# How a nanobody meets an acidic turn on an Actinoplanes PCC domain-containing protein

## The site and the starting design

An aspartate just past the end of a short helix is the most distinctive feature of this site. It carries a negative charge, and in the starting model three neighbouring residues of the binder's second loop converged on it while an arginine from the third loop paired with its charge. The target is a PCC domain-containing protein from Actinoplanes, and the binder is a nanobody, a single antibody domain that makes contact mostly through three loops, CDR1, CDR2 and CDR3. Every structure and every verdict on binding below was computed; none was measured in an experiment.

Target sequence: MDIESDGSRIFVRVDRGEDVVATVRLAVERLDLSAAVVTSGVGMVQAAELGSAAGGGKRSFPGLLDLSSLSGSVLRRHGTQVARLQAVLNDARNRTVGGRLIAARCHGVVGVLLAAVDLSMDVSEPPR

Starting nanobody sequence: QVQLVESGGGLVQAGDSLRLSCAASGRTFSSYSMGWFRQALGKEREFVAVIGGASGFTYYTDSVKGRFTISRDNAKNTVYLQMNSLKPEDTAVYYCARMLIQRLPGGPRILGVDYWGQGTQVTVSS

The two are predicted to dock like this:
Amino acid sequence: MDIESDGSRIFVRVDRGEDVVATVRLAVERLDLSAAVVTSGVGMVQAAELGSAAGGGKRSFPGLLDLSSLSGSVLRRHGTQVARLQAVLNDARNRTVGGRLIAARCHGVVGVLLAAVDLSMDVSEPPR
Amino acid sequence: QVQLVESGGGLVQAGDSLRLSCAASGRTFSSYSMGWFRQALGKEREFVAVIGGASGFTYYTDSVKGRFTISRDNAKNTVYLQMNSLKPEDTAVYYCARMLIQRLPGGPRILGVDYWGQGTQVTVSS
């Protein structure tokens, strides 16, 4: 993993063999951010695991997929960091799958764009 | 837009203490690392201290370790620098900054500063 910034945008390079979700979580921890949003993620992955909204189960995709979109948040609650990322992935025939990204192994390089956010309100309360 | 306003500077004698405050306007503070820099006359601006947004991690330049303490109050959107045992070489304009850092075993790597305060003068006479 490598982290670079131009002063306002944070770029995380996920290296071959690293897990995308785990790397994003580690990046946010090393940046010492209590809240961050992921706005972009692109690159090749394999062994992707996507969560299902309906059943709480997961689906596994052992082959290579092209990650074309990654978005979501990384939040710290009660000393525990939680990442919730949504992904769009395409296969070699441009068939698309999407869902909550649980895991995906970087196949070459994956670029992830982050931004820090100010989240000072109690997230257990609904917004007014 | 974020504005950082420092206060608490002044003229003091060597050995005295001084507390700097940095008030942030707007709601952009609690997730960010905040820090202090200083610039003596004719010198480049140098890092003094940083406090992290998530863990409360702190780090100090060697010349102030044990004398200066950085702290924050997120409810007040305020960062503090408690400066004890002041020396004439601490004389400088002190700047508050909102920072992006990367924590590393040898200390933080500063990736950038996106907002600077206007500065407050600290003068330490011998």
């Amino acid at each position: 993993m490598d982290i670079e910034s131009d002063g306002s945008r944070i770029f995380v390079r996920v290296d071959r063999g690293e897990d995308v979700v785990a790397t994003v979580r580690l990046a946010v921890e090393r940046l010492d951010l209590s809240a961050a949003v992921v706005t972009s993620g692109v690159g090749m992955v394999q062994a992707a695991e996507l969560g299902s909204a309906a059943g709480g189960g997961k689906r596994s995709f052992p082959g290579l997929l092209d990650l074309s979109s990654l978005s979501g948040s990384v939040l710290r609650r009660h000393g525990t960091q939680v990442a919730r990322l949504q992904a769009v992935l395409n296969d070699a025939r441009n068939r698309t799958v999407g869902g909550r990204l649980i895991a995906a192994r970087c196949h070459g390089v994956v670029g992830v764009l982050l931004a820090a956010v100010d989240l000072s309100m109690d997230v257990s309360e609904p917004p007014r | 837009q974020v504005q950082l306003v420092e206060s608490g500077g002044g003229l003091v004698q060597a050995g005295d203490s001084l507390r700097l405050s940095c008030a942030a306007s707007g709601r952009t503070f609690s997730s960010y690392s905040m820090g202090w820099f200083r610039q003596a006359l004719g010198k480049e601006r140098e890092f003094v201290a940083v406090i992290g947004g998530a863990s409360g991690f702190t780090y100090y330049t060697d010349s102030v370790k044990g004398r200066f303490t950085i702290s924050r109050d997120n409810a007040k959107n305020t960062v503090y620098l408690q400066m004890n045992s002041l020396k004439p070489e601490d004389t400088a304009v002190y700047y508050c900054a909102r920072m992006l850092i990367q924590r590393l075993p040898g200390g933080p790597r500063i990736l950038g500063v996106d907002y600077w305060g206007q500065g407050t003068q600290v003068t330490v006479s011998s």

Residues are numbered sequentially along each chain, not by an antibody scheme. The aspartate is target Asp32. In the starting model, binder Gly53, Ala54 and Ser55 in CDR2 hydrogen-bonded to it, and Arg103 in CDR3 formed a salt bridge with it. CDR1 reached a second acidic residue, target Asp118, and its neighbours. The rest of CDR3 lay along target Ile3, Ser5, Ile10 and Leu31. Each variant below was built on the parent sequence, meaning the best design up to that point.

## Phe29→Leu, Ser55→Asp, Phe57→Tyr and Leu111→Asn

It seems from the modelling that the variant combining Phe29→Leu in CDR1, Ser55→Asp and Phe57→Tyr in CDR2, and Leu111→Asn in CDR3 would bind the target far less strongly than the parent sequence, which was kept. In the parent, Phe29 and Ser55 hydrogen-bonded to target Asp118 and Asp32 respectively, Phe57 lay at the edge of Asp32, and Leu111 rested on target Ser5. The variant gave no reliable placement on the target. A new negative charge at position 55, facing Asp32, may have been repelled, but four changes came together and none can be singled out.

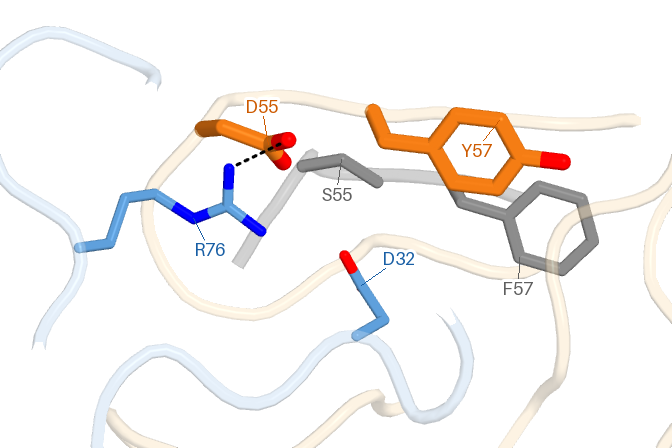
Close-up of Ser55→Asp and Phe57→Tyr near target Asp32 and Arg76, with the old side chains in gray, the new ones in orange and the target's residues in blue. Dashes in these pictures mark polar contacts in a single prediction; the text goes by what most predictions agree on, which may be fewer bonds.

## Ser31→Ala, Gly56→Leu, Phe57→Tyr and Leu111→Phe

Predicted binding by the variant with Ser31→Ala in CDR1, Gly56→Leu and Phe57→Tyr in CDR2, and Leu111→Phe in CDR3 resembled that of the parent sequence, so the parent stayed in place. Ser31 had hydrogen-bonded to target Ser34 and to the backbone of Val117; alanine kept only light contact there. Phe111, by contrast, spread over target Ile3, Glu4, Ser5 and Leu31, where leucine had reached Ser5 alone. Positions 56 and 57 had little to do with the target before or after. The larger aromatic surface may have offset the lost hydrogen bonds.

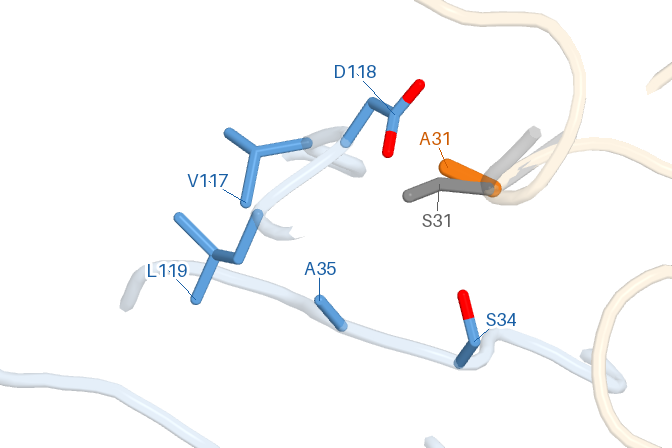
Close-up of Ser31→Ala near target Ser34, Ala35, Val117, Asp118 and Leu119.

## Gln102→Trp

The Gln102→Trp variant, a single change in CDR3, showed much poorer predicted binding than the parent sequence and was not carried forward. Gln102 had packed against target Ile3. With tryptophan, the model found no dependable arrangement of the two proteins, so there are no new contacts to compare. Tryptophan is far bulkier than glutamine, and the likeliest reading is that this spot had no room for it.

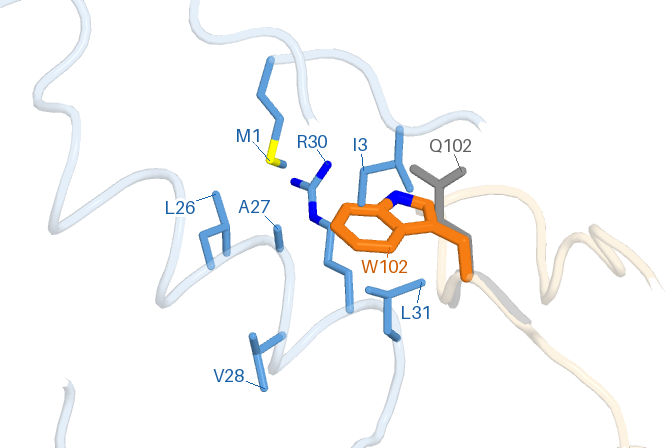
Close-up of Gln102→Trp, laid onto the earlier design's pose, near target Met1, Ile3, Leu26, Ala27, Val28, Arg30 and Leu31.

## Arg103→Lys

The Arg103→Lys variant, changed in CDR3, was scored against the parent sequence, and its predicted binding was judged better; it became the new parent. Arg103 had formed a salt bridge with target Asp32, packed on Arg30 and Asp32, and shared a backbone-to-backbone hydrogen bond with Arg30. Lysine kept all of this, and its side chain added a salt bridge with Glu29 and a hydrogen bond to that residue's backbone. Elsewhere, Ser31 lost its hydrogen bond to target Ser34. A positive charge serving two acidic residues instead of one probably accounts for the gain.

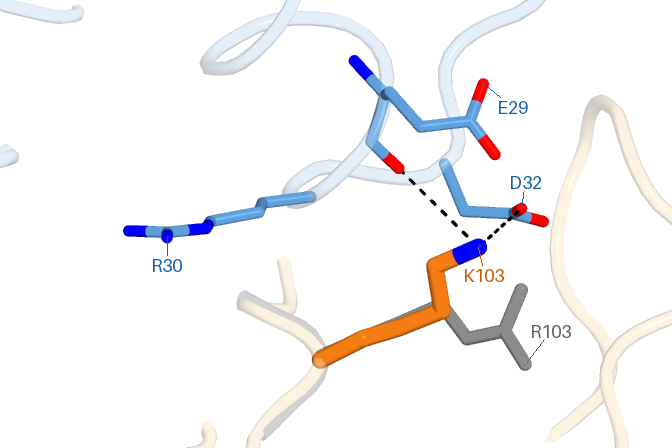
Close-up of Arg103→Lys near target Glu29, Arg30 and Asp32.

## Ser31→Val

Ser31→Val, in CDR1, was predicted to be strongly detrimental to binding relative to the parent sequence, which was retained. Ser31 now packed on target Ser34 and Ala35 and hydrogen-bonded through its side chain to the backbone of Val117. The valine variant had no trustworthy pose. Valine's side chain cannot form that hydrogen bond, which may have contributed, but the loss of one bond does not obviously explain so large a fall.

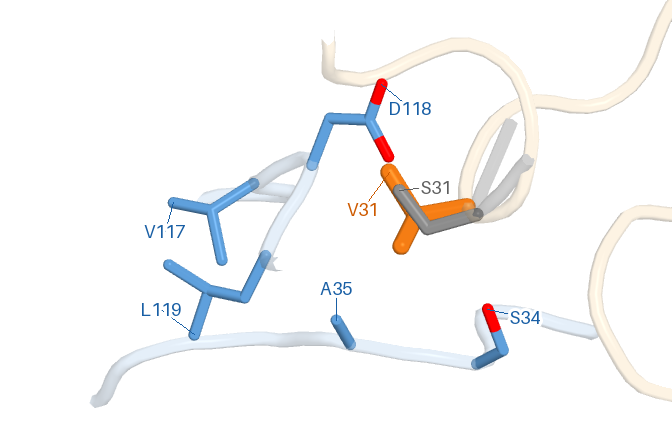
Close-up of Ser31→Val, laid onto the earlier design's pose, near target Ser34, Ala35, Val117, Asp118 and Leu119.

## Ser30→Thr, Tyr32→Asn, Ala54→Thr and Leu111→Asp

With Ser30→Thr and Tyr32→Asn in CDR1, Ala54→Thr in CDR2 and Leu111→Asp in CDR3, the binder was predicted to rank far below the parent sequence, which remained the base. In the parent, Ser30 hydrogen-bonded to target Asp118, and Tyr32 packed on Ala116 and Val117 while hydrogen-bonding to the backbone of Ala116. Ala54 made backbone hydrogen bonds to Asp32 and packed on Asp32, Leu33 and Ser34, and Leu111 rested on Ser5. The variant's position on the target could not be modelled with confidence. Two of the changes gave up aromatic or greasy surface for polar or charged groups, a plausible cost, though the set cannot be untangled.

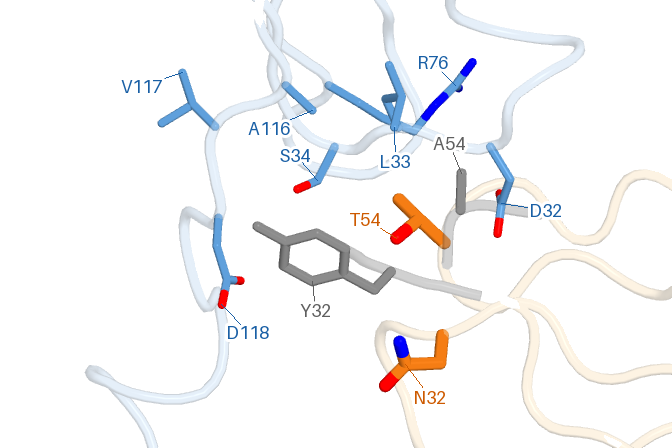
Close-up of Ala54→Thr and Tyr32→Asn near target Asp32, Leu33, Ser34, Arg76, Ala116, Val117 and Asp118.

## Ile101→Leu

It seems from the computed ranking that the Ile101→Leu variant, changed in CDR3, would bind the target less strongly than the parent sequence, so the change was dropped. Both side chains only grazed target Arg30 and Leu31. In CDR1, a hydrogen bond to target Asp118 passed from Ser30 to Thr28. Neither observation explains the drop.

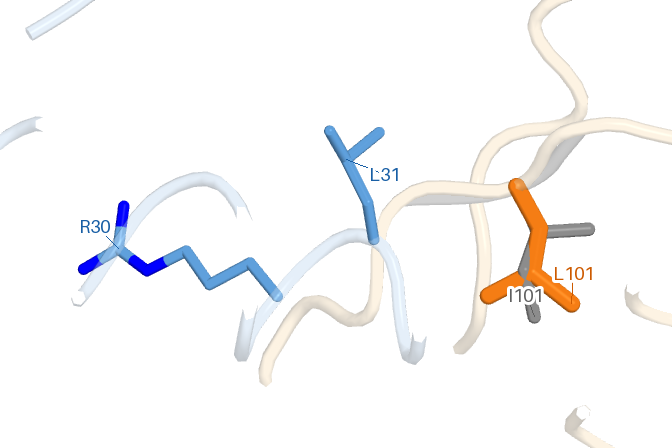
Close-up of Ile101→Leu near target Arg30 and Leu31.

## Phe57→Thr

Predicted binding by the Phe57→Thr variant, changed in CDR2, trailed that of the parent sequence, which was kept. Phe57 had made slight contact with target Asp32, and threonine made none that lasted. Neighbouring Ala54 also lost one of its backbone hydrogen bonds to Asp32. The smaller side chain may simply have been too short to maintain the contact.

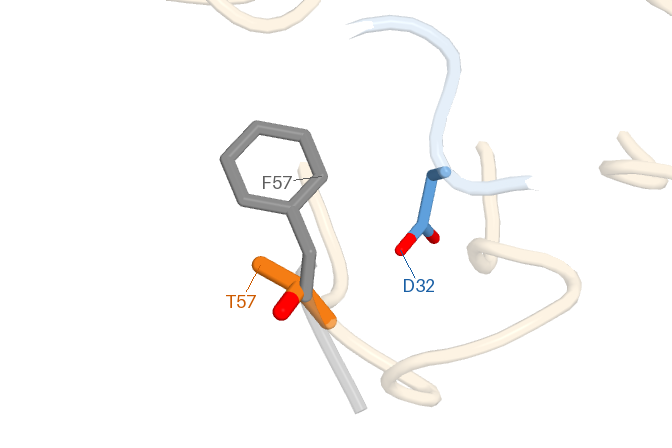
Close-up of Phe57→Thr near target Asp32.

## Ile101→Pro

The Ile101→Pro variant, at the CDR3 position beside target Arg30 and Leu31, showed much poorer predicted binding than the parent sequence and went no further. Isoleucine had only skimmed those two residues, so little direct contact was at stake. With proline, the model no longer settled on a credible pose. Proline is unusually rigid, and it may have disturbed the loop's shape.

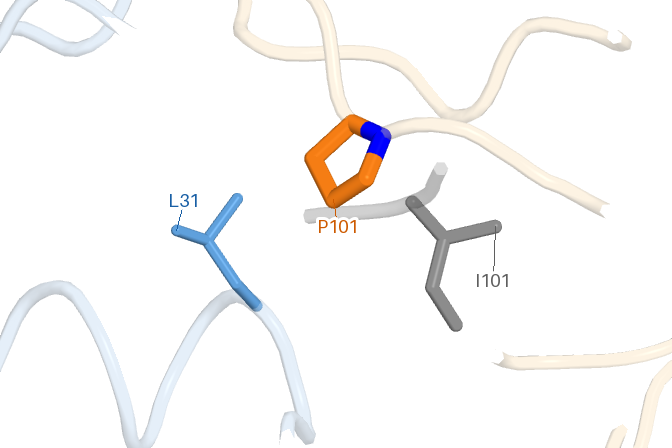
Close-up of Ile101→Pro, laid onto the earlier design's pose, near target Leu31.

## Phe29→Leu

The Phe29→Leu variant, a lone change in CDR1, was scored against the parent sequence, and its predicted binding was judged equivalent; the parent was left unchanged. Phe29 had lightly touched target Asp118, and leucine did not hold even that. Ser30 also lost its hydrogen bond to Asp118. Since the ranking hardly moved, these contacts probably contributed little. The same change had appeared in the first group of four, and this result suggests it was not the main cause of that group's fall.

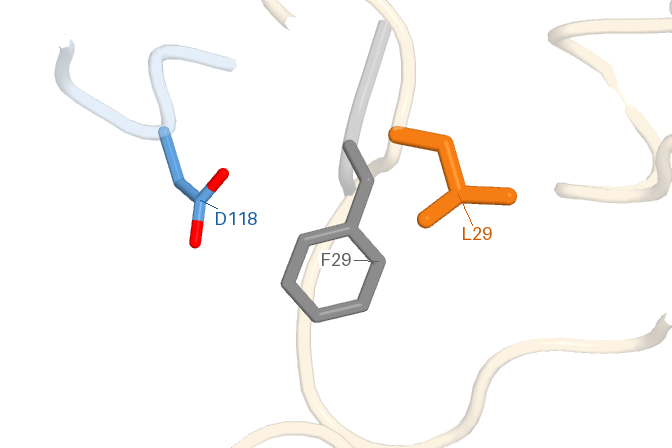
Close-up of Phe29→Leu near target Asp118.

## Ser30→Arg, Ser31→Val, Leu100→Phe and Gly112→Asn

Ser30→Arg and Ser31→Val in CDR1, with Leu100→Phe and Gly112→Asn in CDR3, were together predicted to be beneficial for binding relative to the parent sequence, and the variant became the new parent. Arg30 replaced serine's hydrogen bond to target Asp118 with a salt bridge and packing. Val31 lost serine's hydrogen bond but packed on Ala116, Val117 and Asp118. Phe100 moved off Leu31, kept Ile10, and added Ser5, Ser8, Leu33 and Ala116. Asn112 hydrogen-bonded to Ser5 and to the backbone of Gly7, where glycine had made no steady contact.

Tyr32 and Leu111 gave up some packing in exchange. The pairing of opposite charges at Arg30 and Asp118 is one likely contributor, but credit cannot be divided among the four. Val31 had fared badly alone, so its effect appears to depend on its surroundings.

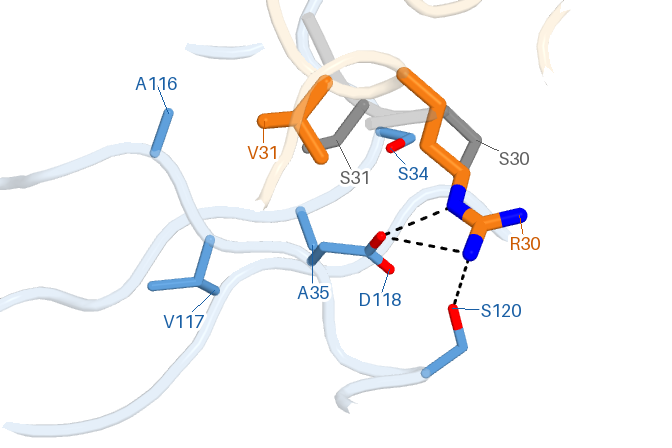
Close-up of Ser31→Val and Ser30→Arg near target Ser34, Ala35, Ala116, Val117, Asp118 and Ser120.

## Gly53→Glu, Phe100→Tyr, Lys103→Leu and Arg109→Asn

With Gly53→Glu in CDR2 and Phe100→Tyr, Lys103→Leu and Arg109→Asn in CDR3, the binder was predicted to rank far below the parent sequence, which was retained. In the parent, Gly53 bonded to target Asp32 through its backbone, Phe100 filled a largely nonpolar patch, and Lys103 paired with Glu29 and Asp32. Arg109 hydrogen-bonded to the backbone of Ile3 and formed a salt bridge with Glu4. No clear pose emerged for the variant. Removing two positive charges and adding a negative one beside an acidic surface probably hurt, though the changes were not separated.

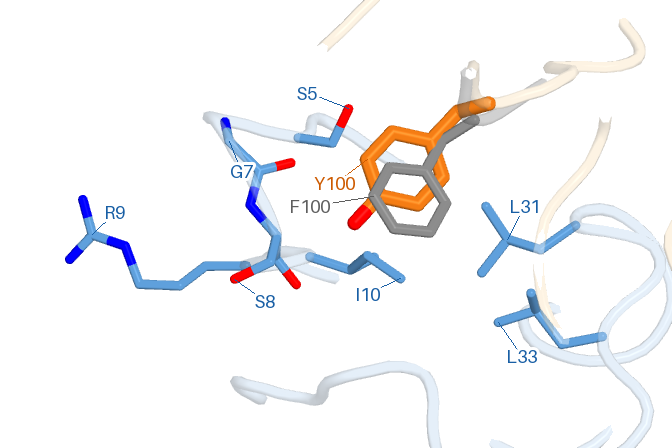
Close-up of Phe100→Tyr, laid onto the earlier design's pose, near target Ser5, Gly7, Ser8, Arg9, Ile10, Leu31 and Leu33.

## Gly53→Ser

It seems from the modelling that the Gly53→Ser variant, changed in CDR2, would bind the target more strongly than the parent sequence, and it took over as parent. Glycine had used only its backbone, with two hydrogen bonds to target Asp32. Serine kept one of these and added a hydrogen bond from its side chain to the backbone of Asp32. Asn112 lost its bond to the backbone of Gly7. A small polar side chain, able to bond where glycine has none, is a reasonable explanation for the gain.

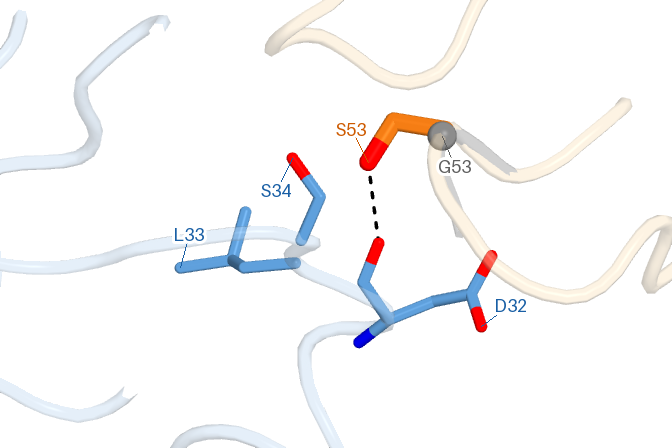
Close-up of Gly53→Ser near target Asp32, Leu33 and Ser34.

## Ser53→Tyr

Predicted binding by the Ser53→Tyr variant, at the same CDR2 position, trailed that of the parent sequence, so serine stayed. Tyrosine preserved the backbone hydrogen bond to target Asp32 but lost serine's side-chain bond to the backbone of Asp32, gaining one to Asp118 instead. Phe100 also stopped packing on Leu33. The new bond apparently did not repay the cost of a much larger side chain.

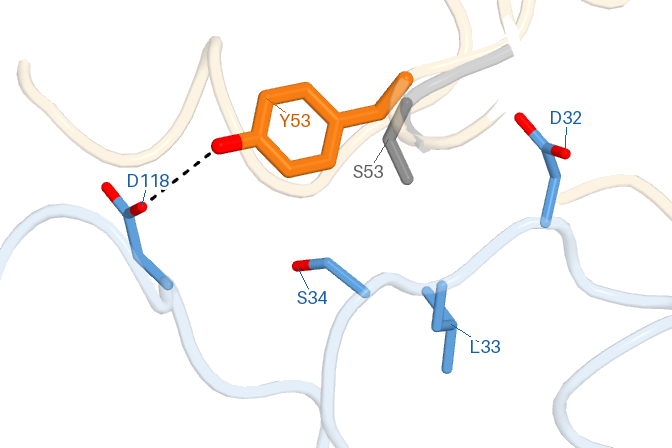
Close-up of Ser53→Tyr near target Asp32, Leu33, Ser34 and Asp118.

## Arg109→Pro

The Arg109→Pro variant, changed in CDR3, showed poorer predicted binding than the parent sequence and was set aside. Arg109's side chain had hydrogen-bonded to the backbone of target Ile3; proline made no steady contact. Gln102 and Asn112 picked up hydrogen bonds to the backbones of Ile3 and Ser5, while Gln102 lost its packing on Arg30. Proline's side chain can neither hydrogen-bond nor carry a charge, and the substitutes seem not to have made up for that.

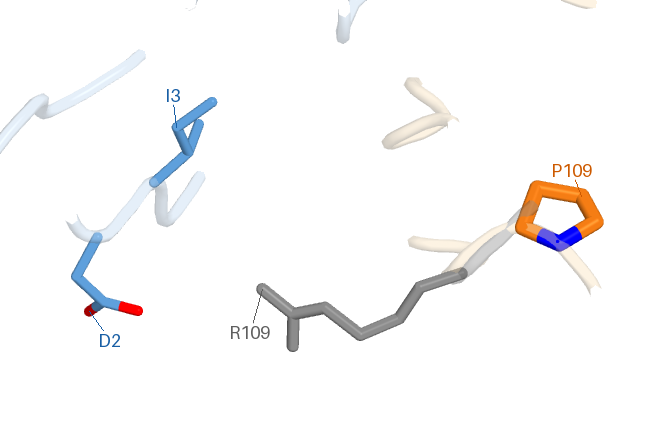
Close-up of Arg109→Pro near target Asp2 and Ile3.

## Tyr32→Trp, Gly52→Asn, Phe57→Leu and Asp114→Glu

The variant with Tyr32→Trp in CDR1, Gly52→Asn and Phe57→Leu in CDR2, and Asp114→Glu in CDR3 was scored against the parent sequence, and its predicted binding was judged far worse; the parent stood. All four original residues had been marginal, with Tyr32 near target Ser8, Gly52 and Phe57 near Asp32, and Asp114 near Gly7. The variant yielded no convincing pose. Those slight contacts do not explain so large a loss. Three of the four side chains grew, so crowding is possible but unproven.

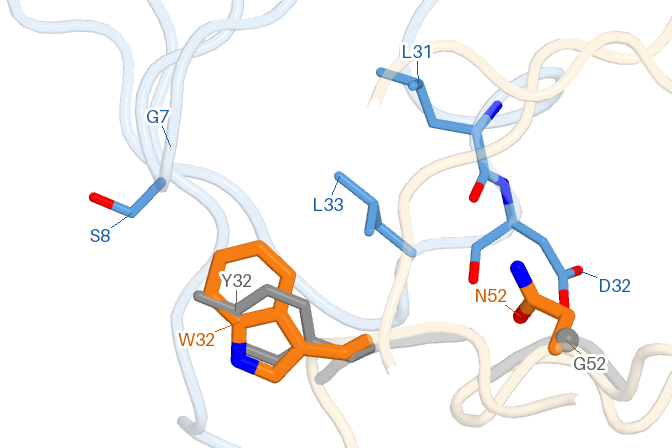
Close-up of Tyr32→Trp and Gly52→Asn, laid onto the earlier design's pose, near target Gly7, Ser8, Leu31, Asp32 and Leu33.

## Arg30→Met, Ser55→Gly, Arg109→Gly and Asp114→Gln

Arg30→Met in CDR1, Ser55→Gly in CDR2, and Arg109→Gly and Asp114→Gln in CDR3 were together predicted to be strongly detrimental to binding relative to the parent sequence, which was kept. Met30 still packed on target Asp118 but lost arginine's hydrogen bond to Ser120. Gly55 lost both of serine's hydrogen bonds to Asp32, and Gly109 lost arginine's bond to the backbone of Ile3. Gln114 did gain packing on Gly7 and a hydrogen bond to its backbone. The loss of several polar contacts at once probably outweighed that gain, though no single change can be blamed.

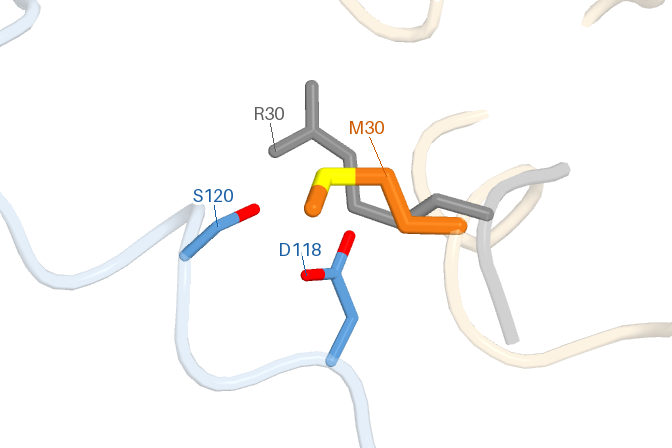
Close-up of Arg30→Met near target Asp118 and Ser120.

## The overall best design

The best design overall was the parent sequence established by Gly53→Ser. It differs from the starting nanobody by Ser30→Arg, Ser31→Val, Gly53→Ser, Leu100→Phe, Arg103→Lys and Gly112→Asn, and it was predicted to bind far better than the start.

Final nanobody sequence: QVQLVESGGGLVQAGDSLRLSCAASGRTFRVYSMGWFRQALGKEREFVAVIGSASGFTYYTDSVKGRFTISRDNAKNTVYLQMNSLKPEDTAVYYCARMFIQKLPGGPRILNVDYWGQGTQVTVSS

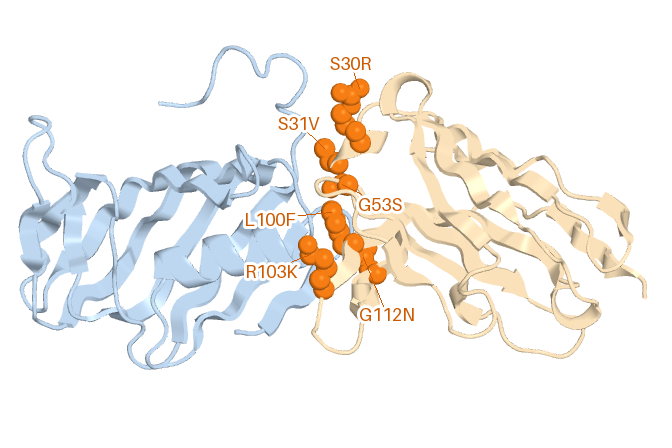
The whole final complex, with the target in pale blue, the binder in pale orange, and the side chains that differ from the start shown as orange spheres.

## What this target wants from a binder

The predictions favor a binder organized around target Asp32. Position 103 should carry a positive charge. Lysine, which reached both Glu29 and Asp32, ranked above arginine, and leucine appeared only in a group that fell far. Position 53 favors a small polar side chain: serine ranked above both glycine and tyrosine, and glutamate appeared only in a failing group. Ala54 and Ser55 are best left alone. They hold Asp32 largely through their backbones, and every group that altered either one ranked far lower, though neither was tested by itself.

Along the rest of CDR3, the predictions favor keeping Arg109, whose side chain bonds to the backbone of Ile3, and Gln102, where tryptophan was very costly. Ile101 also merits keeping, since leucine was worse and proline far worse, for reasons the contacts do not show. At position 57, the aromatic residue ranked above threonine.

Arg30 and Val31 toward Asp118, Phe100 in the patch around Ile10 and Leu33, and Asn112 beside Ser5 belong to the best design, but they arrived together, so their separate worth is unknown. Valine at position 31 is a particular caution, because on its own in an earlier background it was predicted to be very harmful.

What to avoid follows from the same evidence: added negative charge near Asp32, bulk at positions 53 and 102, and proline at positions 101 and 109.